Substitutions in a minibinder against a DNA damage-inducible protein

The target is the product of a DNA damage-inducible gene in the SOS regulon, dependent on cyclic AMP and H-NS, or possibly one domain of it.

Target sequence: MAVIVKYVVERNGEEKMTFTSKAEADAYDKMLDMADELFELLGKSALIEDEAKQEELAMFLAQNKEDVLCALGAKRKPAPATGKKPKAVADSDDDESVDDAA

Starting binder sequence: GKRVVFEKDGLIVYQDDSGTVILEYYDENGNFITETFELDPKYPRVSVEPHKDSFTVIFRKVRPQ

In silico complex, binder last:
């Protein structure tokens, strides 16, 4: 007898997505919350006539929130693979890292 | 108390007064298995879907409206 455990995210009695990890289910649920907020915000702009496209865009922004935050200046841009010098990364502000030692 | 949520073909699922879900079954090798899932208020409902040679135990996340 094999037993499989799954976690389902529902909204308004409708199954939205199924996961094998509670952490993934929780993350998806949070993403749906963000998309709902973004949908309302996009509606305030009055720039999008097609409600389906408004929903699609809201989902896209929620799915890409890190990129959105970077674009808004709320998060640091990802460092290049080499930082300010090759491999200089104990902490972003410390120059003695092995630094440059390449 | 405990209440039985599902009982069929060698799988028993209970939920106790604290909301803890307990699975009891024999695996494919005949070993008795007990699995315990403490209540997470975000996943308050459990259901079981039987299949040919398996069961899927489903925890459902419920949103306040």
């Amino acid at each position: 007898m094999a037993v499989i455990v799954k976690y389902v995210v529902e909204r308004n009695g409708e199954e939205k997505m199924t996961f094998t990890s509670k952490a993934e289910a929780d993350a998806y649920d949070k993403m749906l919350d963000m998309a709902d907020e973004l949908f309302e915000l996009l509606g305030k702009s009055a720039l999008i006539e097609d409600e389906a496209k408004q929903e699609e865009l809201a989902m896209f922004l929620a799915q890409n929130k890190e990129d959105v935050l970077c674009a808004l200046g709320a998060k640091r841009k990802p460092a290049p693979a080499t930082g300010k010098k090759p491999k200089a990364v104990a902490d972003s502000d410390d120059d003695e890292s092995v630094d440059d030692a390449a | 108390g405990k209440r039985v949520v599902f009982e069929k073909d060698g799988l028993i699922v209970y939920q106790d007064d604290s909301g803890t879900v307990i699975l009891e079954y024999y695996d494919e090798n005949g070993n008795f298995i007990t699995e315990t899932f403490e209540l997470d208020p975000k996943y308050p409902r459990v259901s079981v879907e039987p299949h040919k040679d398996s069961f899927t135990v489903i925890f459902r996340k419920v949103r306040p409206q």

Every structure and effect described here is a computed prediction, and none has been measured.

1. In the starting binder, our initial parent, Arg63 forms salt bridges with target Asp29 and Asp33, and packs against Asp29 and the like-charged Arg11. Would you expect Arg63→Lys to loosen the binder's hold? Prediction: no, the hold is about the same. Lysine gives up Asp29 but stays beside Arg11 and paired with Asp33, so either positive side chain seems adequate. The parent stays.

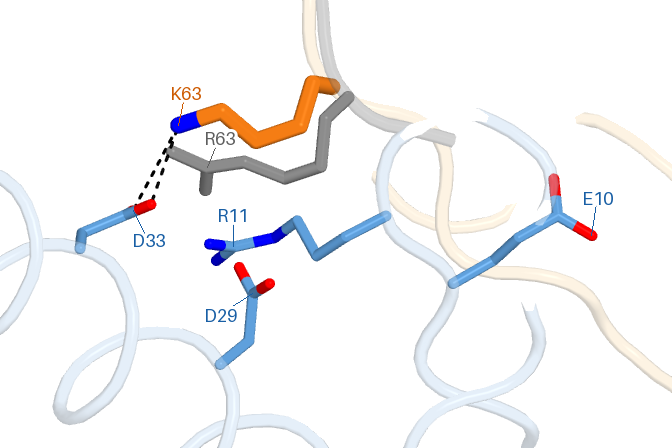
Arg63→Lys with target Glu10, Arg11, Asp29 and Asp33, showing the old side chain in gray, the new one in orange and target residues in blue. Only one of the repeated predictions is pictured each time, with dashes for its possible hydrogen bonds; only those that persist from model to model count as bonds in the text.

2. Binder Glu28, in a loop, only grazes target Met1 and Ala2. Suppose we claim that the Glu28→Trp variant binds better than the parent: do you agree? Prediction: disagree, it is about equal. Tryptophan does settle against Met1, but extra packing at the very tip of the target chain apparently adds little. We keep Glu28.

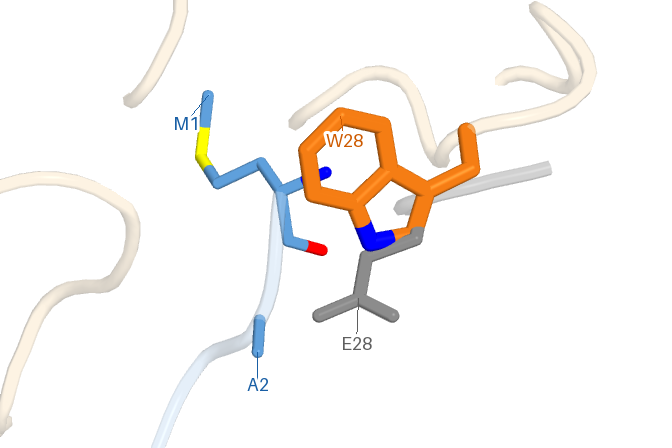
Glu28→Trp with target Met1 and Ala2.

3. Binder Phe59 lies in a strand that pairs with a target strand. Its backbone hydrogen-bonds to target Lys6 and Val8, while its ring rests on Val5 and Tyr7. Does Phe59→His compromise binding? Prediction: yes, it does. The variant has no reliable modelled pose, so its contacts cannot be read. A smaller, more polar ring probably suits this hydrophobic patch less well. Phe59 stays.

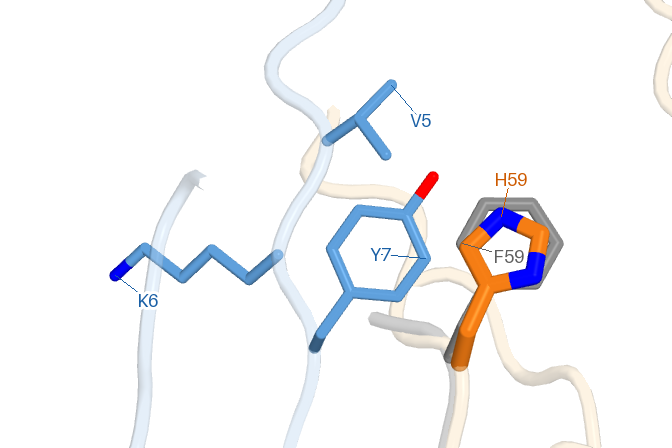
Phe59→His with target Val5, Lys6 and Tyr7.

4. Binder Asp40, in a loop, forms a salt bridge with Lys22 on a target helix. Does the Asp40→Leu variant bind more tightly than the parent? Prediction: yes, more tightly. Yet the salt bridge is gone and leucine makes no lasting contact with the target, so the contacts do not explain the gain. This variant becomes the parent.

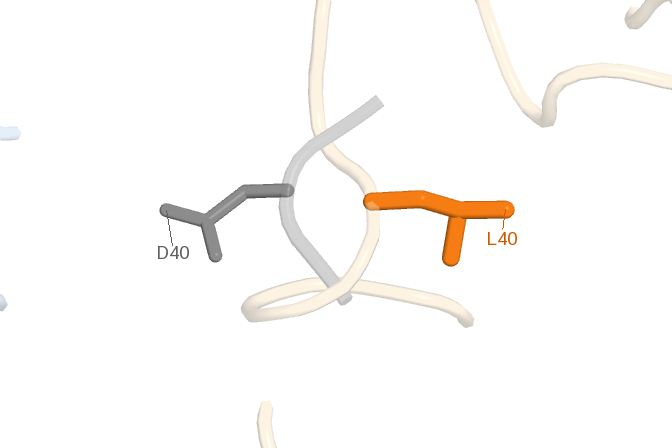
Asp40→Leu, with the old binder overlaid on the new pose and no target residue near enough to draw.

5. Binder Leu23 sits in a strand and just brushes target Val3 and Val5. Would Leu23→Ile be a gain or a loss for binding? Prediction: neither one. Isoleucine brushes the same valines just as lightly. The side chains are alike in size and hydrophobicity, so the target probably meets much the same surface. We keep Leu23.

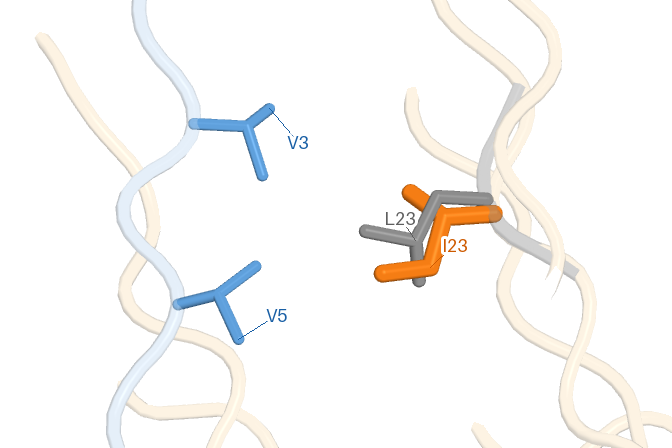
Leu23→Ile with target Val3 and Val5.

6. Binder Phe37, also in a strand, packs against target Val5. What does Phe37→His do to binding? Prediction: it weakens binding. Histidine still touches Val5 and even adds a hydrogen bond to target Tyr7. Burying a polar group means stripping water from it, and the new bond may not repay that cost beside a hydrophobic valine. Phe37 stays.

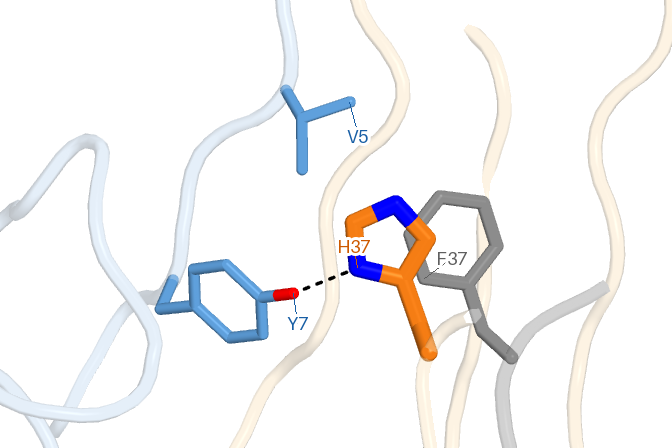
Phe37→His with target Val5 and Tyr7.

7. From a loop, binder Tyr43 packs against target Tyr7, Lys22 and Ala25 and hydrogen-bonds to Asp26. Would you expect Tyr43→Ser to loosen the hold? Prediction: yes, it loosens. Serine has no steady contact with the target. Binder Lys61 picks up packing on target Val9, Ala25 and Asp26, while binder Tyr26 loses a backbone hydrogen bond to target Met1. Serine is probably too short to span the target's strand and helix as the ring does. The parent stays.

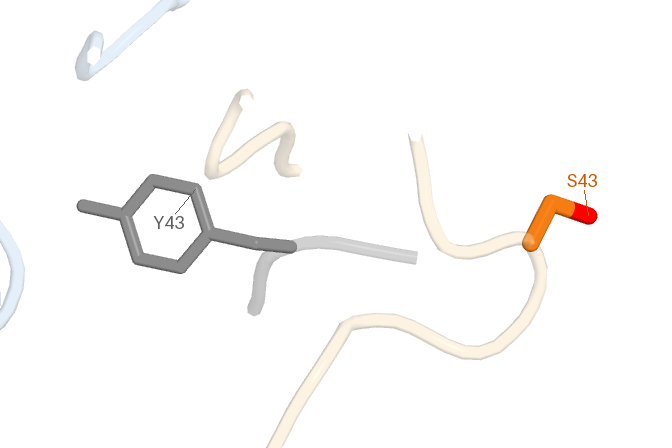
Tyr43→Ser, with the old binder overlaid on the new pose and no target residue close enough to show.

8. Binder Phe59 covers target Val5 and Tyr7 from within the paired strand. If we claim that Phe59→Asn makes a better binder than the parent, do you agree? Prediction: disagree, it binds far worse. As with histidine, no trustworthy pose emerges. Asparagine is polar and has no ring at all, which may be why it costs more than histidine does. We keep Phe59.

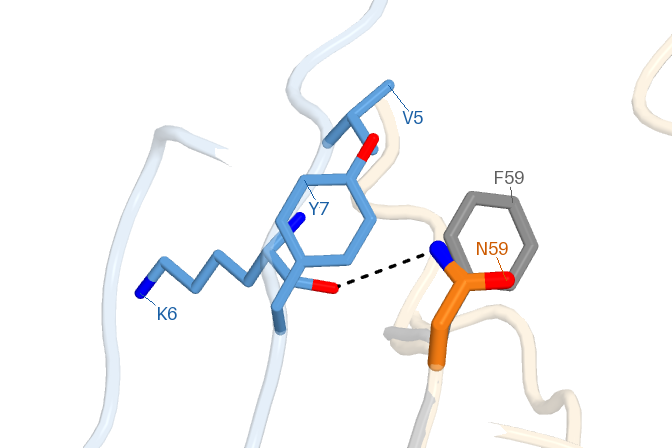
Phe59→Asn with target Val5, Lys6 and Tyr7.

9. Earlier in that strand, binder Phe55 packs against target Met1 and makes backbone hydrogen bonds with Ala2 and Ile4. Does Phe55→Tyr compromise binding? Prediction: no, it roughly matches the parent. Tyrosine preserves both the packing and the backbone bonds, which suggests that the ring does the work and the added hydroxyl is simply tolerated. Phe55 stays.

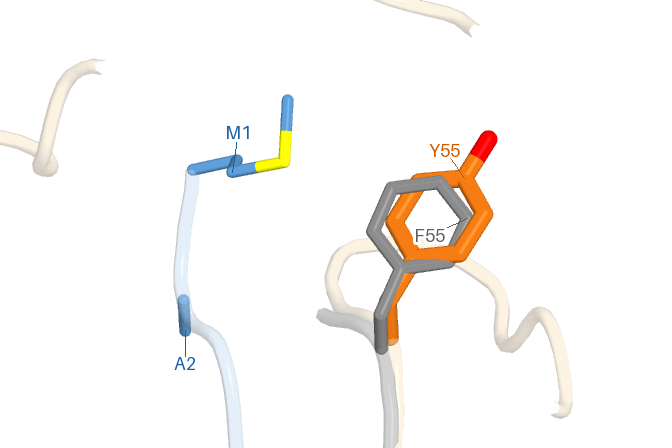
Phe55→Tyr with target Met1 and Ala2.

10. In the parent, binder Arg60 packs against target Val8 and forms a salt bridge with Glu10. Does the Arg60→Lys variant bind more tightly? Prediction: yes, more tightly. Lysine makes the same contacts, with a chain that can lie along the valine and a positive tip for the glutamate. That fits its being accepted here, but does not explain why it surpasses arginine. Lys60 joins Leu40 in the new parent.

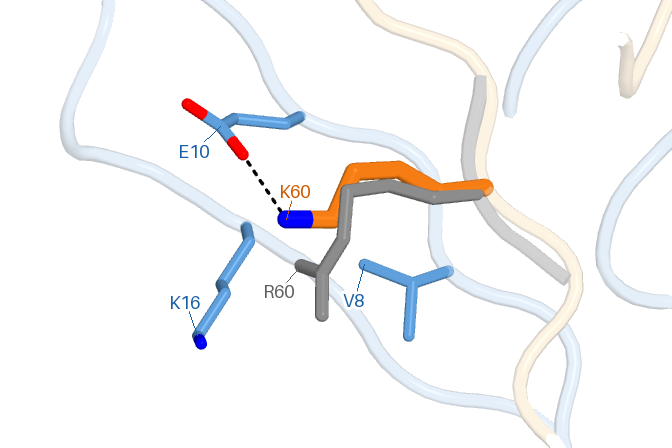
Arg60→Lys with target Val8, Glu10 and Lys16.

11. Binder Glu38, in a strand, makes only glancing contact with target Lys22. Would Glu38→Pro be a gain or a loss? Prediction: a loss. Proline has no stable contact with the target, although binder Leu40 now packs on target Lys22 and binder Tyr43 hydrogen-bonds to the backbone of target Ala25. Proline lacks a backbone amide hydrogen and restricts the chain's shape, so it may distort the binder's own sheet. We keep Glu38.

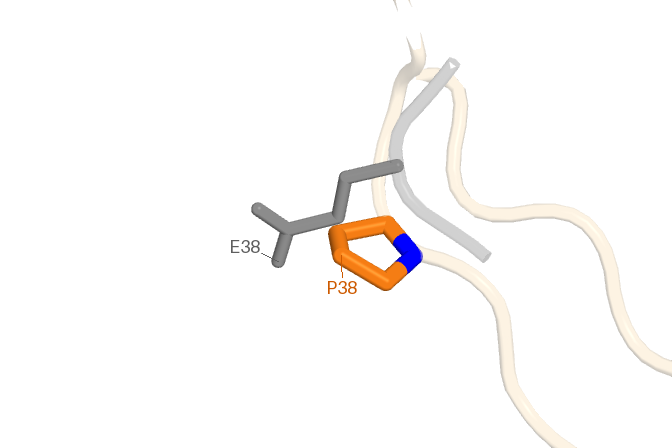
Glu38→Pro, with no target residue near enough to draw.

12. Binder Phe55 lays its ring on target Met1 while its backbone pairs with Ala2 and Ile4. What does Phe55→Ser do to binding? Prediction: it weakens binding greatly. The backbone bonds survive, but serine does not pack on Met1, and binder Glu28 loses its packing there too. New contacts elsewhere, including binder Leu11 on target Met1, do not make up for it. Since tyrosine is tolerated and serine is not, this position probably needs a bulky ring. The parent stays.

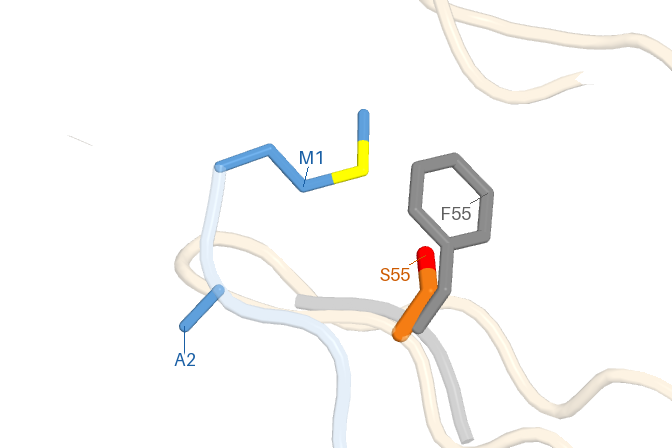
Phe55→Ser with target Met1 and Ala2.

13. Binder Asp9, in a loop, scarcely reaches target Met1. Would you expect Asp9→Met to loosen the hold? Prediction: yes, and by a lot. Methionine scarcely reaches Met1 either, so local contacts do not explain the drop. Farther away, contacts reshuffle: binder Lys60 and Lys61 gain salt bridges, while binder Tyr43 loses its contacts with target Ala25 and Asp26. Aspartate often stabilizes turns, and it may be shaping the binder here. Asp9 stays.

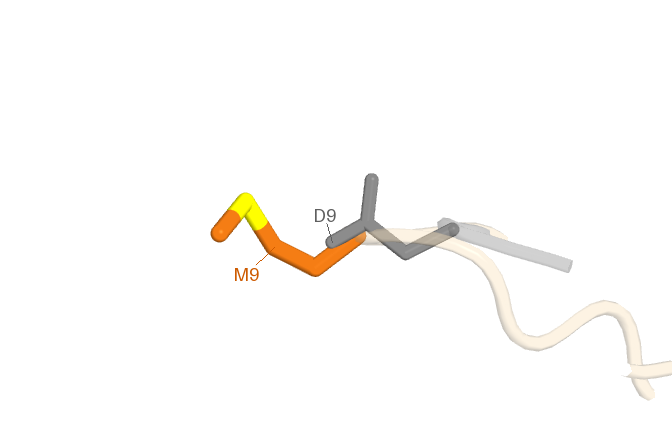
Asp9→Met, with no target residue close enough to show.

14. Binder Phe59 still rests on target Val5 and Tyr7. Suppose we claim that the Phe59→Gln variant binds better than the parent: do you agree? Prediction: disagree, it binds far worse. Again there is no dependable pose to inspect. Glutamine is longer than asparagine, but both fare badly. Together with histidine, they suggest that this patch needs a large hydrophobic face. We keep Phe59.

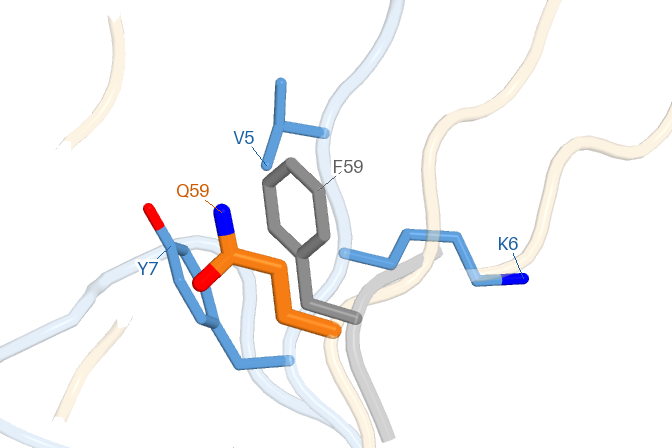
Phe59→Gln with target Val5, Lys6 and Tyr7.

15. Binder Ile58 points to the opposite face of the paired strands, where it packs against target Val8. Does Ile58→His compromise binding? Prediction: yes, severely. The variant cannot be placed on the target with confidence. Isoleucine is hydrophobic and its branched shape favors strands, so histidine may weaken both the packing and the strand that carries it. Ile58 stays.

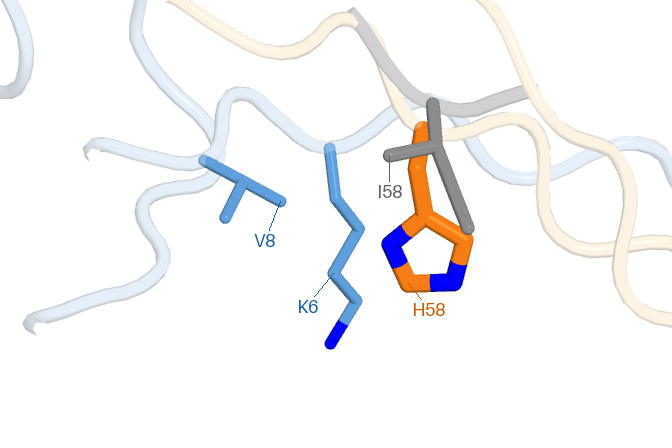
Ile58→His with target Lys6 and Val8.

16. Binder Pro44 makes no steady contact with the target. Does the Pro44→Trp variant bind more tightly than the parent? Prediction: yes, more tightly. Tryptophan packs against target Tyr7 and Lys22, while binder Tyr43 gives up its packing on those residues and Ala25. Binder Leu39 also gains packing on target Lys22, and binder Lys60 on target Glu10 and Glu15. The broad indole ring may cover this site better than tyrosine, though the other shifts could contribute. Trp44 is carried into the new parent.

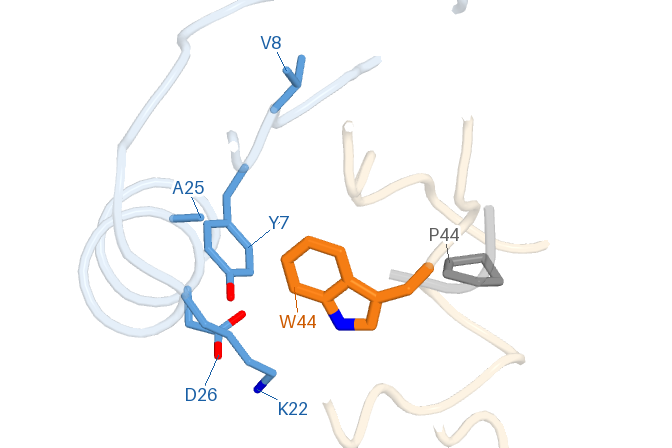
Pro44→Trp with target Tyr7, Val8, Lys22, Ala25 and Asp26.

17. Binder Lys60 now packs along target Val8, Glu10 and Glu15 and forms salt bridges with the glutamates. Would Lys60→Ala be a gain or a loss? Prediction: a loss. Alanine retains only packing on Glu10. Binder Arg45 steps in with a salt bridge to that glutamate, but apparently cannot replace a long, positive side chain at position 60. We keep Lys60.

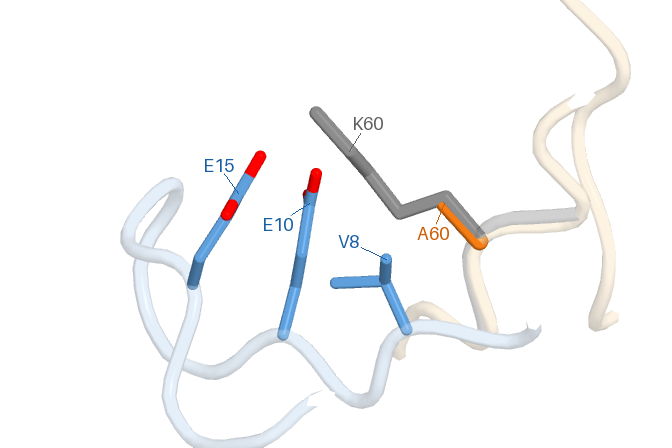
Lys60→Ala with target Val8, Glu10 and Glu15.

18. Binder Arg63 packs beside target Arg11 and forms salt bridges with Asp29 and Asp33. What does Arg63→Phe do to binding? Prediction: it weakens binding sharply. Phenylalanine merely grazes Asp29, and the salt bridges vanish, along with the close approach to Arg11. Because lysine is tolerated here, positive charge facing the aspartates probably outweighs any repulsion from Arg11. The parent stays.

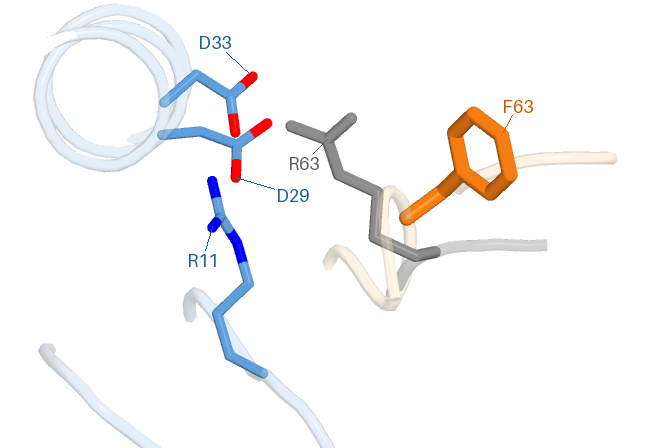
Arg63→Phe with target Arg11, Asp29 and Asp33.

The best design carries Asp40→Leu + Pro44→Trp + Arg60→Lys. Its modelled interface is confident, and it is predicted to bind far better than the starting binder.

Final binder sequence: GKRVVFEKDGLIVYQDDSGTVILEYYDENGNFITETFELLPKYWRVSVEPHKDSFTVIFKKVRPQ

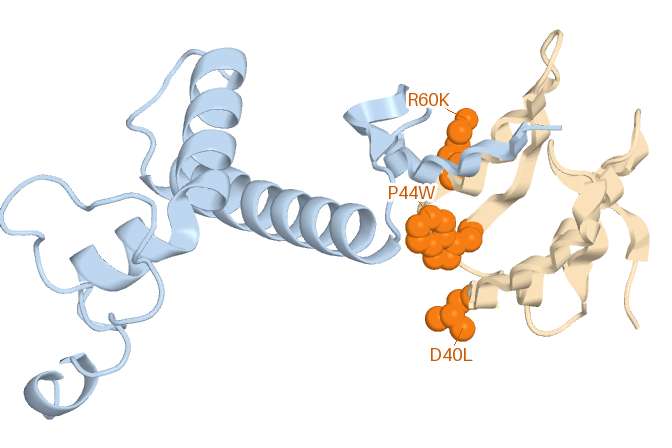
The whole final complex, with the target in pale blue, the binder in pale orange and side chains that differ from the start as orange spheres.

So what does this target want? The predictions favor a binder strand whose backbone, at positions 55, 57, 59 and 61, pairs with the target from Ala2 to Glu10. Along it they favor hydrophobic side chains: phenylalanine or tyrosine at 55 against target Met1, isoleucine at 58 against target Val8, and phenylalanine at 59 over target Val5 and Tyr7. From outside that strand, they favor binder Phe37 on target Val5 and a large aromatic against target Tyr7 and Lys22, supplied first by binder Tyr43 and then by Trp44.

The target's acidic patches are predicted to suit long, positive side chains: lysine at binder position 60 for Glu10 and Glu15, and arginine or lysine at 63 for Asp33. Binder Lys61 also pairs with target Asp26 and Asp29, though no variant tests it. At binder position 40, leucine is favored over aspartate despite the lost salt bridge.

The predictions argue against polar replacements at binder positions 37, 55, 58 and 59, and against removing the charge at 60 or 63. They also disfavor proline at 38 and methionine at 9, so even positions that hardly meet the target call for care.